# Nanobody variants against tomato ribonuclease LX

The target was intracellular ribonuclease LX (RNALX), an RNA-cleaving enzyme from Solanum lycopersicum.

Target sequence: SQDFDFFYFVQQWPASYCDTRRSCCYPTTGKPDEDFSIHGLWPNYKDGKWPQNCDRESSLDESEFSDLISTMEKNWPSLACPSSDGLKFWSHEWLKHGTCSALNQHAYFQTALDFKTKSNLLQNLNNAGIKPRNGDYYGVESIKKAIEKGVGHTPFIECNVDSQGNHQLYQVYLCVDSSASKFIDCPIFPHGGKCGSKIEFPSFSTNDDHDEF

Starting nanobody (VHH) sequence: DVQLVESGGGLVQPGGSLRLSCVASGFTFSEYAMGWVRQAPGKGLEWVSYISSGGSTGNADSVEGRFAISRDNAKNTLYLQMNRLKPEDTAVYYCAKEFYIAYYSPDSFMIAGQGTQVTVSS

Computed backbone of the complex, before any changes:
């Protein structure tokens, strides 16, 4: 396996995933909670490069993490169309990123679940008066400071654009040391996904349309 | 089954040009963002360029002004025009397809092909 320098731990806001022009599909387990959900735990190098697919023969084996599945359905849902369970998404995350992590499948998924709990993003934002609400705008720096106060490290905030053209909070990146034991300051932040100075934090409105693309 | 077939690599002298192609099948090409990533010998993967389904583009700083990504939706083909090539551009180049609906996130892309070798040396 390859050595790597740190992980990005990436969470996404389901409302912001779903309110773009592409929309989304809820998993077969139903509409996700109004909370951040896990996107992934991604080995990276501090020079901005990354490994991936470090063992192409290491297929997802559900029996290795069966005790985690119901928790992952809640905290790591797929919003891809068409509607399905999470297995394709988790297989993608394992094959692309998990095989490079030096963790076995159970440890890989458990670790991400533990970091979601430790980051406590929604509560940290709420403690600063930053709540999901359509039509309200928040300063990007205020969002960063709220998360930093709770986690102890500055996050990277990625924005996307809703169907009305408004910039909104989409993903939050935190960094984890290479032993997967604790949050650290990010050695480098990703490019792209730029936010303006103020952005929406949308509530999780139901989108009645589902595209089968 | 998603298939991505890269071609157009080769040996070129510094300052030269190459045009890479990627023929896609197994999905509705026009609906997905596409991109190029590369891997130099013994190094990790590096994002090179992306193009949205609507045609908006972006390049990594290291190739800005020298590389141009484009797509032909009628032919299900992605292109990378590479100009003023340097020895540090030597790498295997992979076509990448958006896996999730995400704006400008290179980590949400998947590789499915064998890649095409680009070698820049005198």
């Amino acid at each position: 396996s390859q050595d790597f320098d740190f992980f990005y731990f990436v969470q996404q806001w389901p409302a912001s995933y779903c309110d773009t022009r592409r929309s989304c599909c809820y998993p077969t387990t139903g509409k996700p909670d109004e909370d951040f959900s896990i996107h992934g735990l991604w080995p990276n190098y501090k020079d901005g490069k990354w490994p991936q697919n470090c063992d192409r023969e290491s297929s997802l084996d559900e029996s290795e993490f069966s005790d985690l599945i119901s928790t992952m359905e809640k905290n790591w849902p797929s919003l891809a169309c068409p509607s399905s369970d999470g297995l394709k998404f988790w297989s993608h995350e394992w094959l692309k990123h998990g095989t490079c992590s030096a963790l076995n499948q159970h440890a890989y998924f458990q670790t991400a679940l533990d970091f979601k709990t430790k980051s406590n993003l929604l509560q940290n934002l709420n403690n600063a008066g930053i709540k999901p609400r359509n039509g309200d705008y928040y300063g990007v720096e205020s969002i960063k400071k709220a998360i930093e106060k709770g986690v102890g490290h500055t996050p990277f905030i990625e924005c996307n654009v809703d169907s009305q053209g408004n910039h909104q909070l989409y993903q939050v990146y935190l960094c984890v040391d290479s032993s997967a034991s604790k949050f650290i300051d990010c050695p480098i932040f990703p490019h792209g996904g730029k936010c303006g100075s103020k952005i929406e934090f949308p509530s999780f409105s139901t989108n009645d349309d589902h595209d089968e693309f | 089954d998603v298939q991505l077939v890269e071609s157009g690599g080769g040996l070129v002298q510094p300052g030269g040009s190459l045009r890479l192609s990627c023929v896609a099948s197994g999905f509705t090409f026009s609906e997905y963002a596409m991109g190029w990533v590369r891997q130099a010998p013994g190094k990790g993967l590096e994002w090179v360029s992306y193009i949205s389904s609507g045609g908006s583009t972006g390049n990594a700083d290291s190739v800005e002004g020298r590389f141009a990504i484009s797509r032909d939706n009628a032919k299900n083909t992605l292109y990378l025009q590479m100009n003023r090539l340097k020895p540090e551009d030597t790498a295997v180049y992979y076509c990448a397809k958006e896996f999730y609906i995400a704006y400008y996130s290179p980590d949400s892309f998947m590789i499915a092909g064998q890649g095409t070798q680009v070698t820049v040396s005198s």

The site spanned target strands carrying His39, Trp42, Trp50 and Glu158, helical residues including His92, Lys96 and His97, and loops around Arg22 and Gly192. Numbering is sequential along each chain and follows no antibody scheme.

All structures and binding changes came from computation, and none was measured. Each mutant was built from and compared with the parent, meaning the best design up to that point.

## Tyr104 to Trp

The binder's Tyr104 only grazed the target loop from His191 to Gly193. What the swap to Trp did was boost predicted binding greatly, and this mutant became the parent.

Trp104 rested against His191 and Gly192, while binder Pro106 gained contacts with target Trp42 and Lys96, and binder Asp107 hydrogen-bonded to target His39. The larger ring may have helped seat the whole binding loop in this parent.

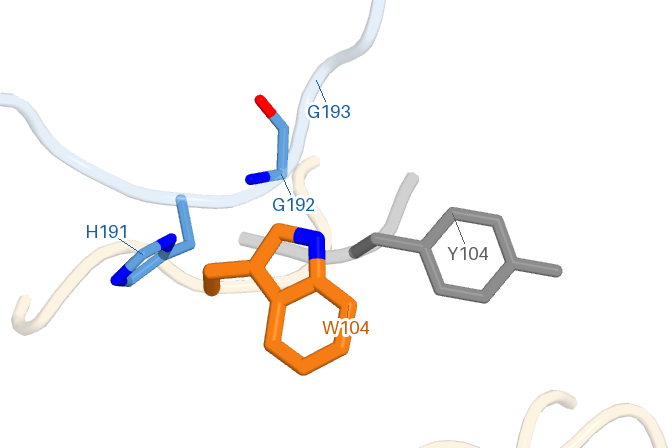
Tyr104 (gray, old binder overlaid on the new pose) to Trp (orange), with target His191, Gly192 and Gly193 in blue. Dashes in these pictures mark polar contacts in a single prediction; the description keeps to bonds found in a majority of the models.

## Asp107 to Arg

Binder Asp107 hydrogen-bonded to target His39, His92 and His97 and formed a salt bridge with Lys96, despite lying near the acidic Glu93. With Arg there, modelled binding was far worse, and the parent was kept.

The mutant could not be placed reliably on the target. A long, positive side chain probably could not replace a compact carboxylate among histidines and a lysine.

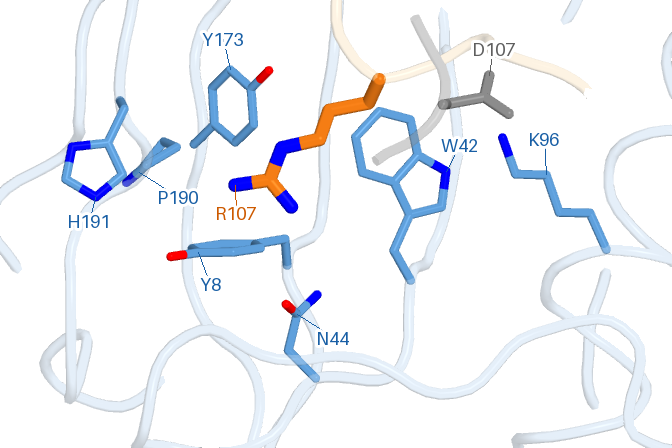
Asp107 to Arg, with target residues including Trp42, Asn44 and Lys96.

## Met110 to Ser

Binder Met110 had no consistent contact with the target. The computed verdict on the swap to Ser was detrimental, so Met stayed.

Ser110 only brushed target His92 and Lys96. Elsewhere, packing on target His39 and Trp42 was partly lost while contacts with Phe89 were gained, a mixed picture that did not clearly explain the drop.

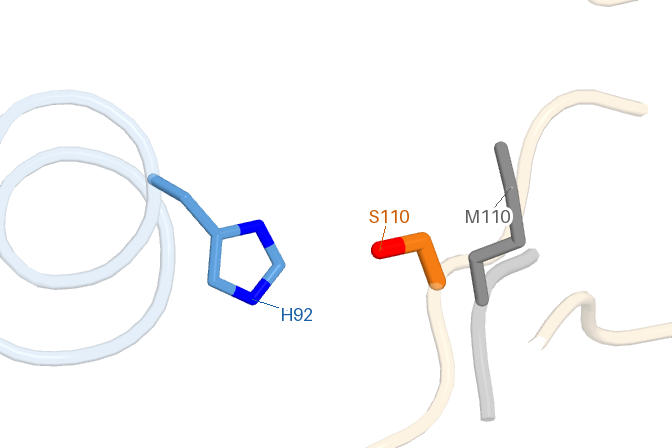
Met110 to Ser, beside target His92.

## Met110 to Asp

The same unengaged Met110 was next swapped for Asp. When Asp went into the binder, predicted affinity rose, and the swap was carried forward.

Asp110 hydrogen-bonded to target His92 and formed a salt bridge with Lys96. Since small, neutral Ser had not helped, the gain likely came from the carboxylate rather than from removing Met.

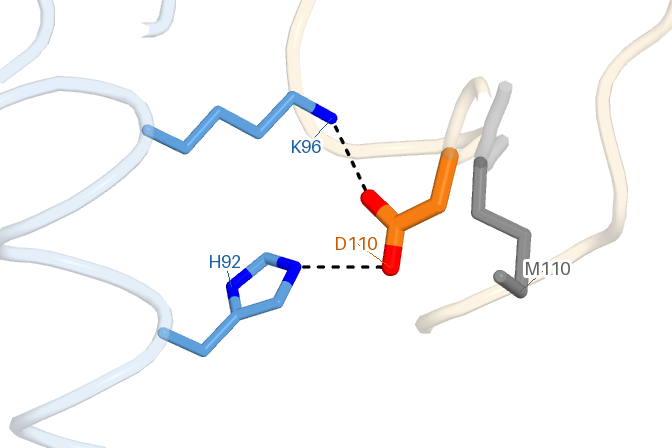
Met110 to Asp, with target His92 and Lys96.

## Tyr100 to Ser

The ring of binder Tyr100 lay against target Tyr17 and His39. The Ser mutant's engagement was expected to remain about steady, and the parent kept Tyr.

Ser100 hardly reached His39, but binder Ile101 took up contact with Tyr17. Such rearrangement may have offset the missing ring.

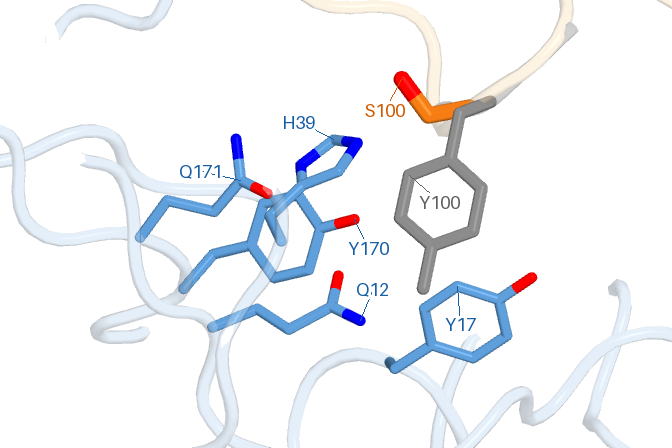
Tyr100 to Ser, with target residues including Gln12, Tyr17 and His39.

## Phe99 to Tyr

Binder Phe99 sat against target Phe89 and His92. With Tyr in place, the binder was predicted to bind slightly better, making this the new parent.

Tyr99 kept an aromatic ring on His92 and showed no new hydrogen bond, so the contacts left the small gain unexplained.

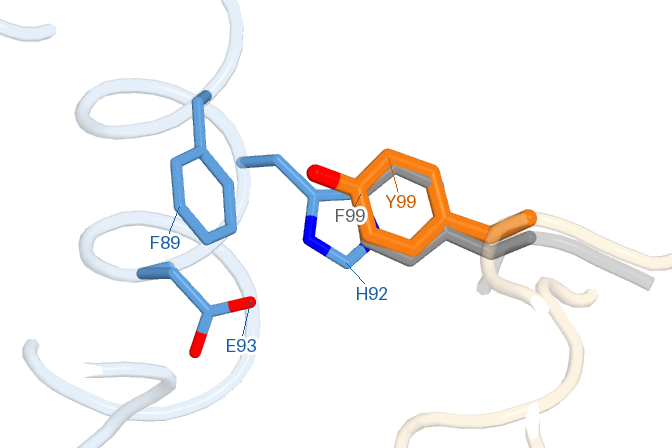
Phe99 to Tyr, with target Phe89, His92 and Glu93.

## Ala102 to Gly and Trp104 to Tyr

Binder Ala102 skimmed target Glu158 and Tyr170, and Trp104 leaned on target Gly192. Swapping them for Gly and Tyr left modelled binding essentially as it was, and neither swap was kept.

Gly102 remained marginal, while Tyr104 lay along target His191 to Gly193, more closely than in the starting design. Glycine's flexibility may have let Tyr settle there, which would make Trp's earlier advantage dependent on its neighbours.

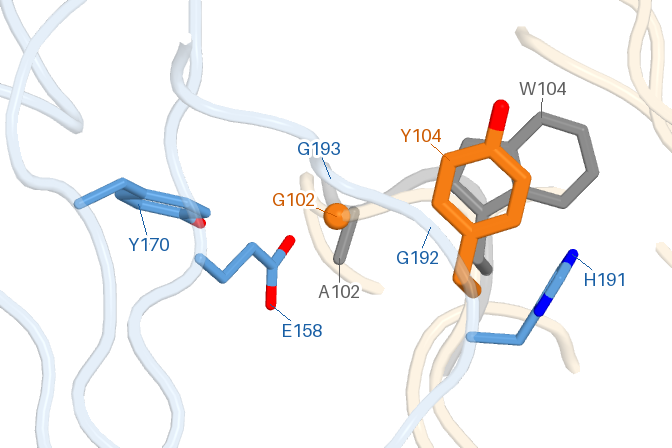
Ala102 to Gly and Trp104 to Tyr, with target Glu158, Tyr170 and His191 to Gly193.

## Tyr100 to His and Asp107 to His

Binder Tyr100 touched target Gln12, Tyr17 and His39, while Asp107 hydrogen-bonded to target His39 and His97. With both changed to His, computed binding was worse, and the parent stood.

His100 met target His39 and Phe89. His107 bonded to target Asn44 and lay among aromatic residues, but lacked Asp's hydrogen bonds to the histidines. Losing the carboxylate was a plausible cause, although the two swaps were not separated.

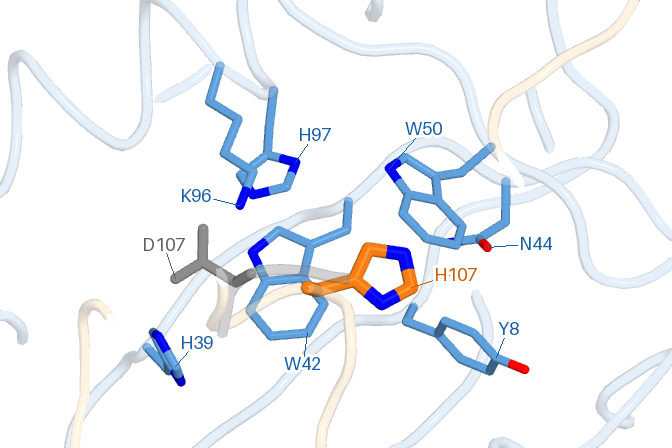
Asp107 to His, with target residues including His39, Trp42, Asn44 and His97.

## Glu98 to Lys

Binder Glu98 formed a salt bridge with target Arg22. The prediction for the swap to Lys was strongly detrimental, so Glu was retained.

Lys98 paired with target Glu158 instead, and the binder shifted, losing contact between its Trp47 and target Trp50. Reversing the charge probably removed an anchor that the new pairing could not replace.

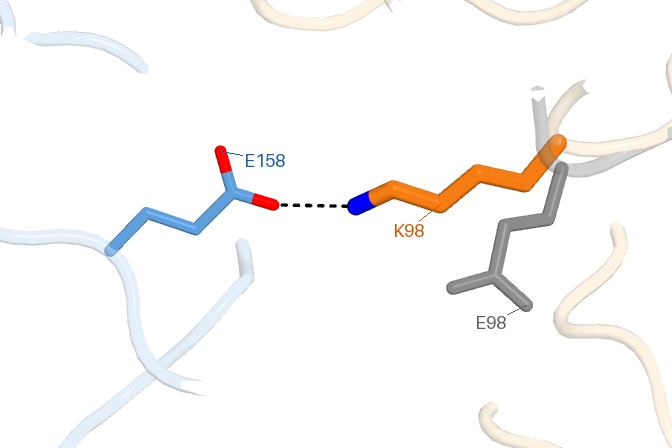
Glu98 to Lys, with target Glu158 and the old binder overlaid on the new pose.

## Ala102 to Asn and Asp110 to Thr

Binder Ala102 lightly touched target Glu158 and Tyr170, whereas Asp110 held target His92 and Lys96. When Asn and Thr replaced them, predicted affinity fell sharply, and both swaps were dropped.

Asn102 hydrogen-bonded to target Glu158 and Tyr173, but Thr110 lost the salt bridge and scarcely met His92. That loss fitted the earlier preference for Asp at 110, though Asn could also have carried a cost.

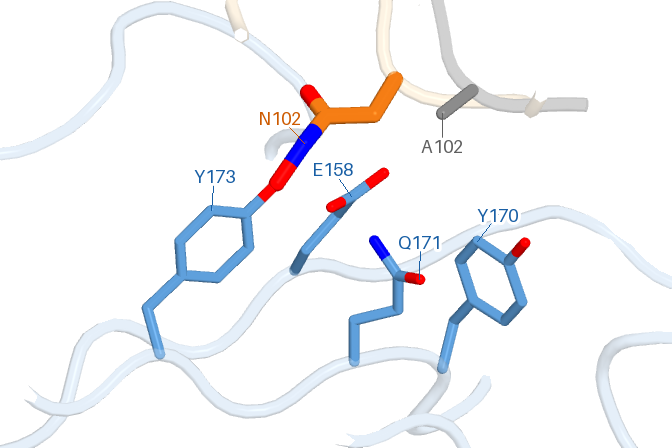
Ala102 to Asn, with target Glu158, Tyr170, Gln171 and Tyr173.

## Ile101 to Gly and Ala102 to Ser

Binder Ile101 rested on target Arg22 and made a backbone hydrogen bond to Tyr170, while Ala102 made only glancing contacts. With Gly and Ser in their places, engagement was expected to strengthen, and this mutant became the parent.

Gly101 kept only a faint contact with Tyr170, but Ser102 hydrogen-bonded to target Glu158. A small hydroxyl donor likely suited that carboxylate, although this mutant alone could not apportion the credit.

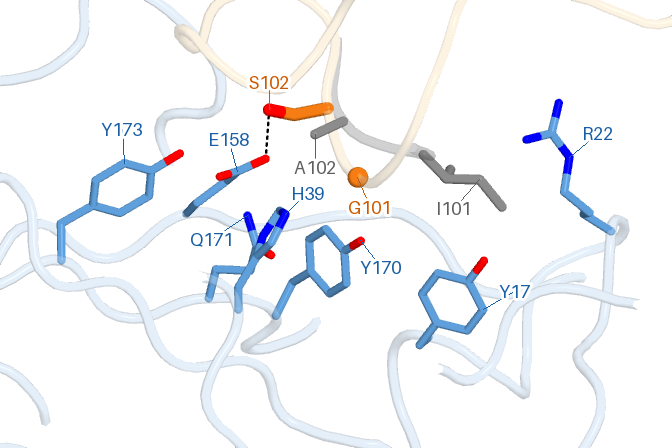
Ile101 to Gly and Ala102 to Ser, with target residues including Arg22, Glu158 and Tyr170.

## Pro106 to Tyr

Binder Pro106 nestled against target Trp42 and Trp50, its backbone hydrogen-bonded to Lys96. With Tyr in place, the binder was predicted to bind worse, so Pro stayed.

Of those partners, Tyr106 kept only Trp50, and neighbouring Asp107 lost its bond to target His39. Proline's compact, rigid ring probably both fitted the tryptophans and held the loop in shape.

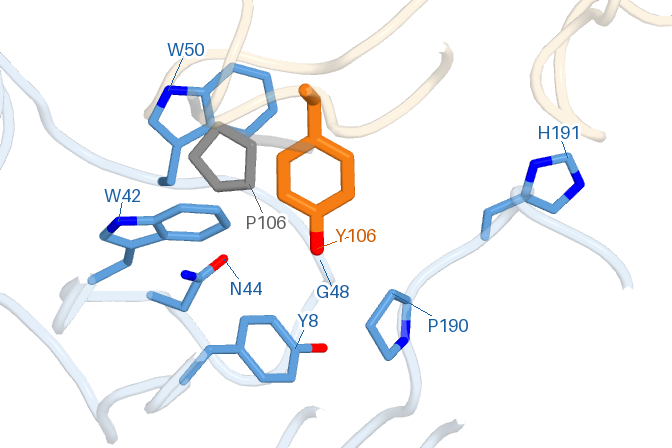
Pro106 to Tyr, with target residues including Trp42, Asn44 and Trp50.

## Gly101 to Ile

Binder Gly101 only just reached target Tyr170. Restoring Ile left computed binding about where it was, and the parent kept Gly.

Ile101 regained its contacts with target Arg22 and Tyr170. Because either residue served at 101, the earlier paired gain most likely came from Ser102.

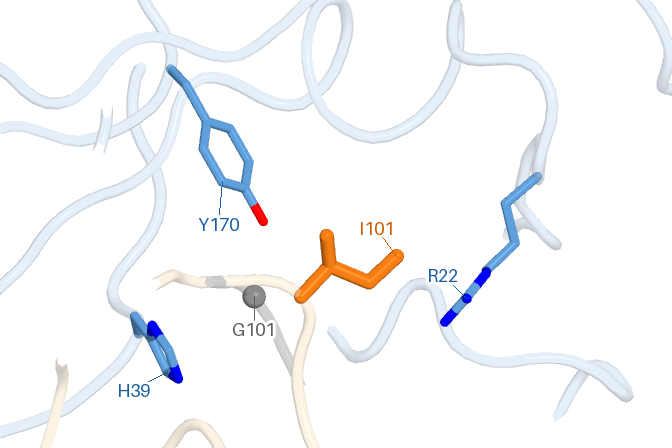
Gly101 to Ile, with target Arg22, His39 and Tyr170.

## Tyr99 to Thr and Asp107 to Leu

Binder Tyr99 lay against target Phe89 and His92, and Asp107 engaged target His39, Lys96 and His97. Under the swaps to Thr and Leu, modelled binding was worse, and the parent was unchanged.

Thr99 made only slight contacts. Leu107 pressed against target Tyr8, Trp42, Asn44 and Trp50 and made backbone hydrogen bonds, but had no salt bridge. The added packing apparently could not make up for the lost charge, the lost ring, or both.

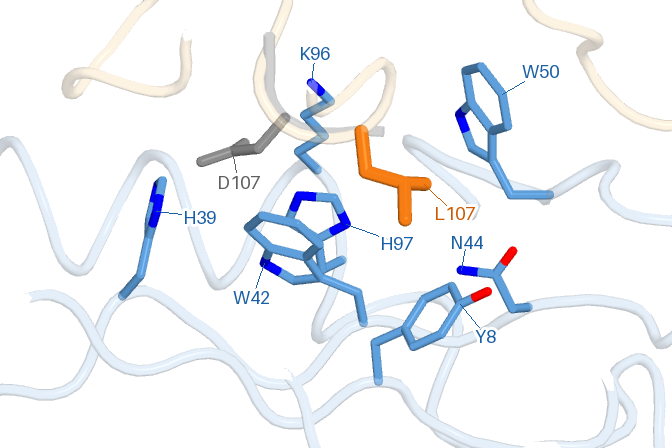
Asp107 to Leu, with target residues including Tyr8, Trp42, Trp50 and Lys96.

## The final design and what the target wants

The best design combined Phe99 to Tyr, Ile101 to Gly, Ala102 to Ser, Tyr104 to Trp and Met110 to Asp. It was predicted to bind far better than the start, with a confidently modelled interface.

Final sequence: DVQLVESGGGLVQPGGSLRLSCVASGFTFSEYAMGWVRQAPGKGLEWVSYISSGGSTGNADSVEGRFAISRDNAKNTLYLQMNRLKPEDTAVYYCAKEYYGSYWSPDSFDIAGQGTQVTVSS

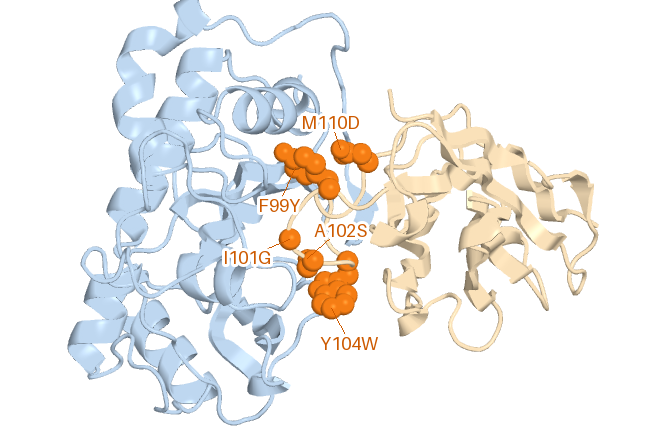
The final complex, with the target pale blue, the binder pale orange and side chains that differ from the start as orange spheres.

The predictions favored three acidic binder residues: Glu98 for target Arg22, Asp107 for His39, Lys96 and His97, and Asp110 for His92 and Lys96. Between them, they favored Pro106 against the target's tryptophans, a small hydrogen-bond donor at 102 facing Glu158, and aromatic rings at 99 and 104. Tyr had a slight edge at 99, and Trp a large one at 104 when swapped alone. Binder Leu45 and Trp47 added contacts with target Trp50 but were never varied.

Positions 100 and 101 were more forgiving, each tolerating a much smaller residue. The predictions argued against positive charge at 98 or 107, a bulky ring in place of Pro106, and designs that traded either aspartate for a neutral side chain.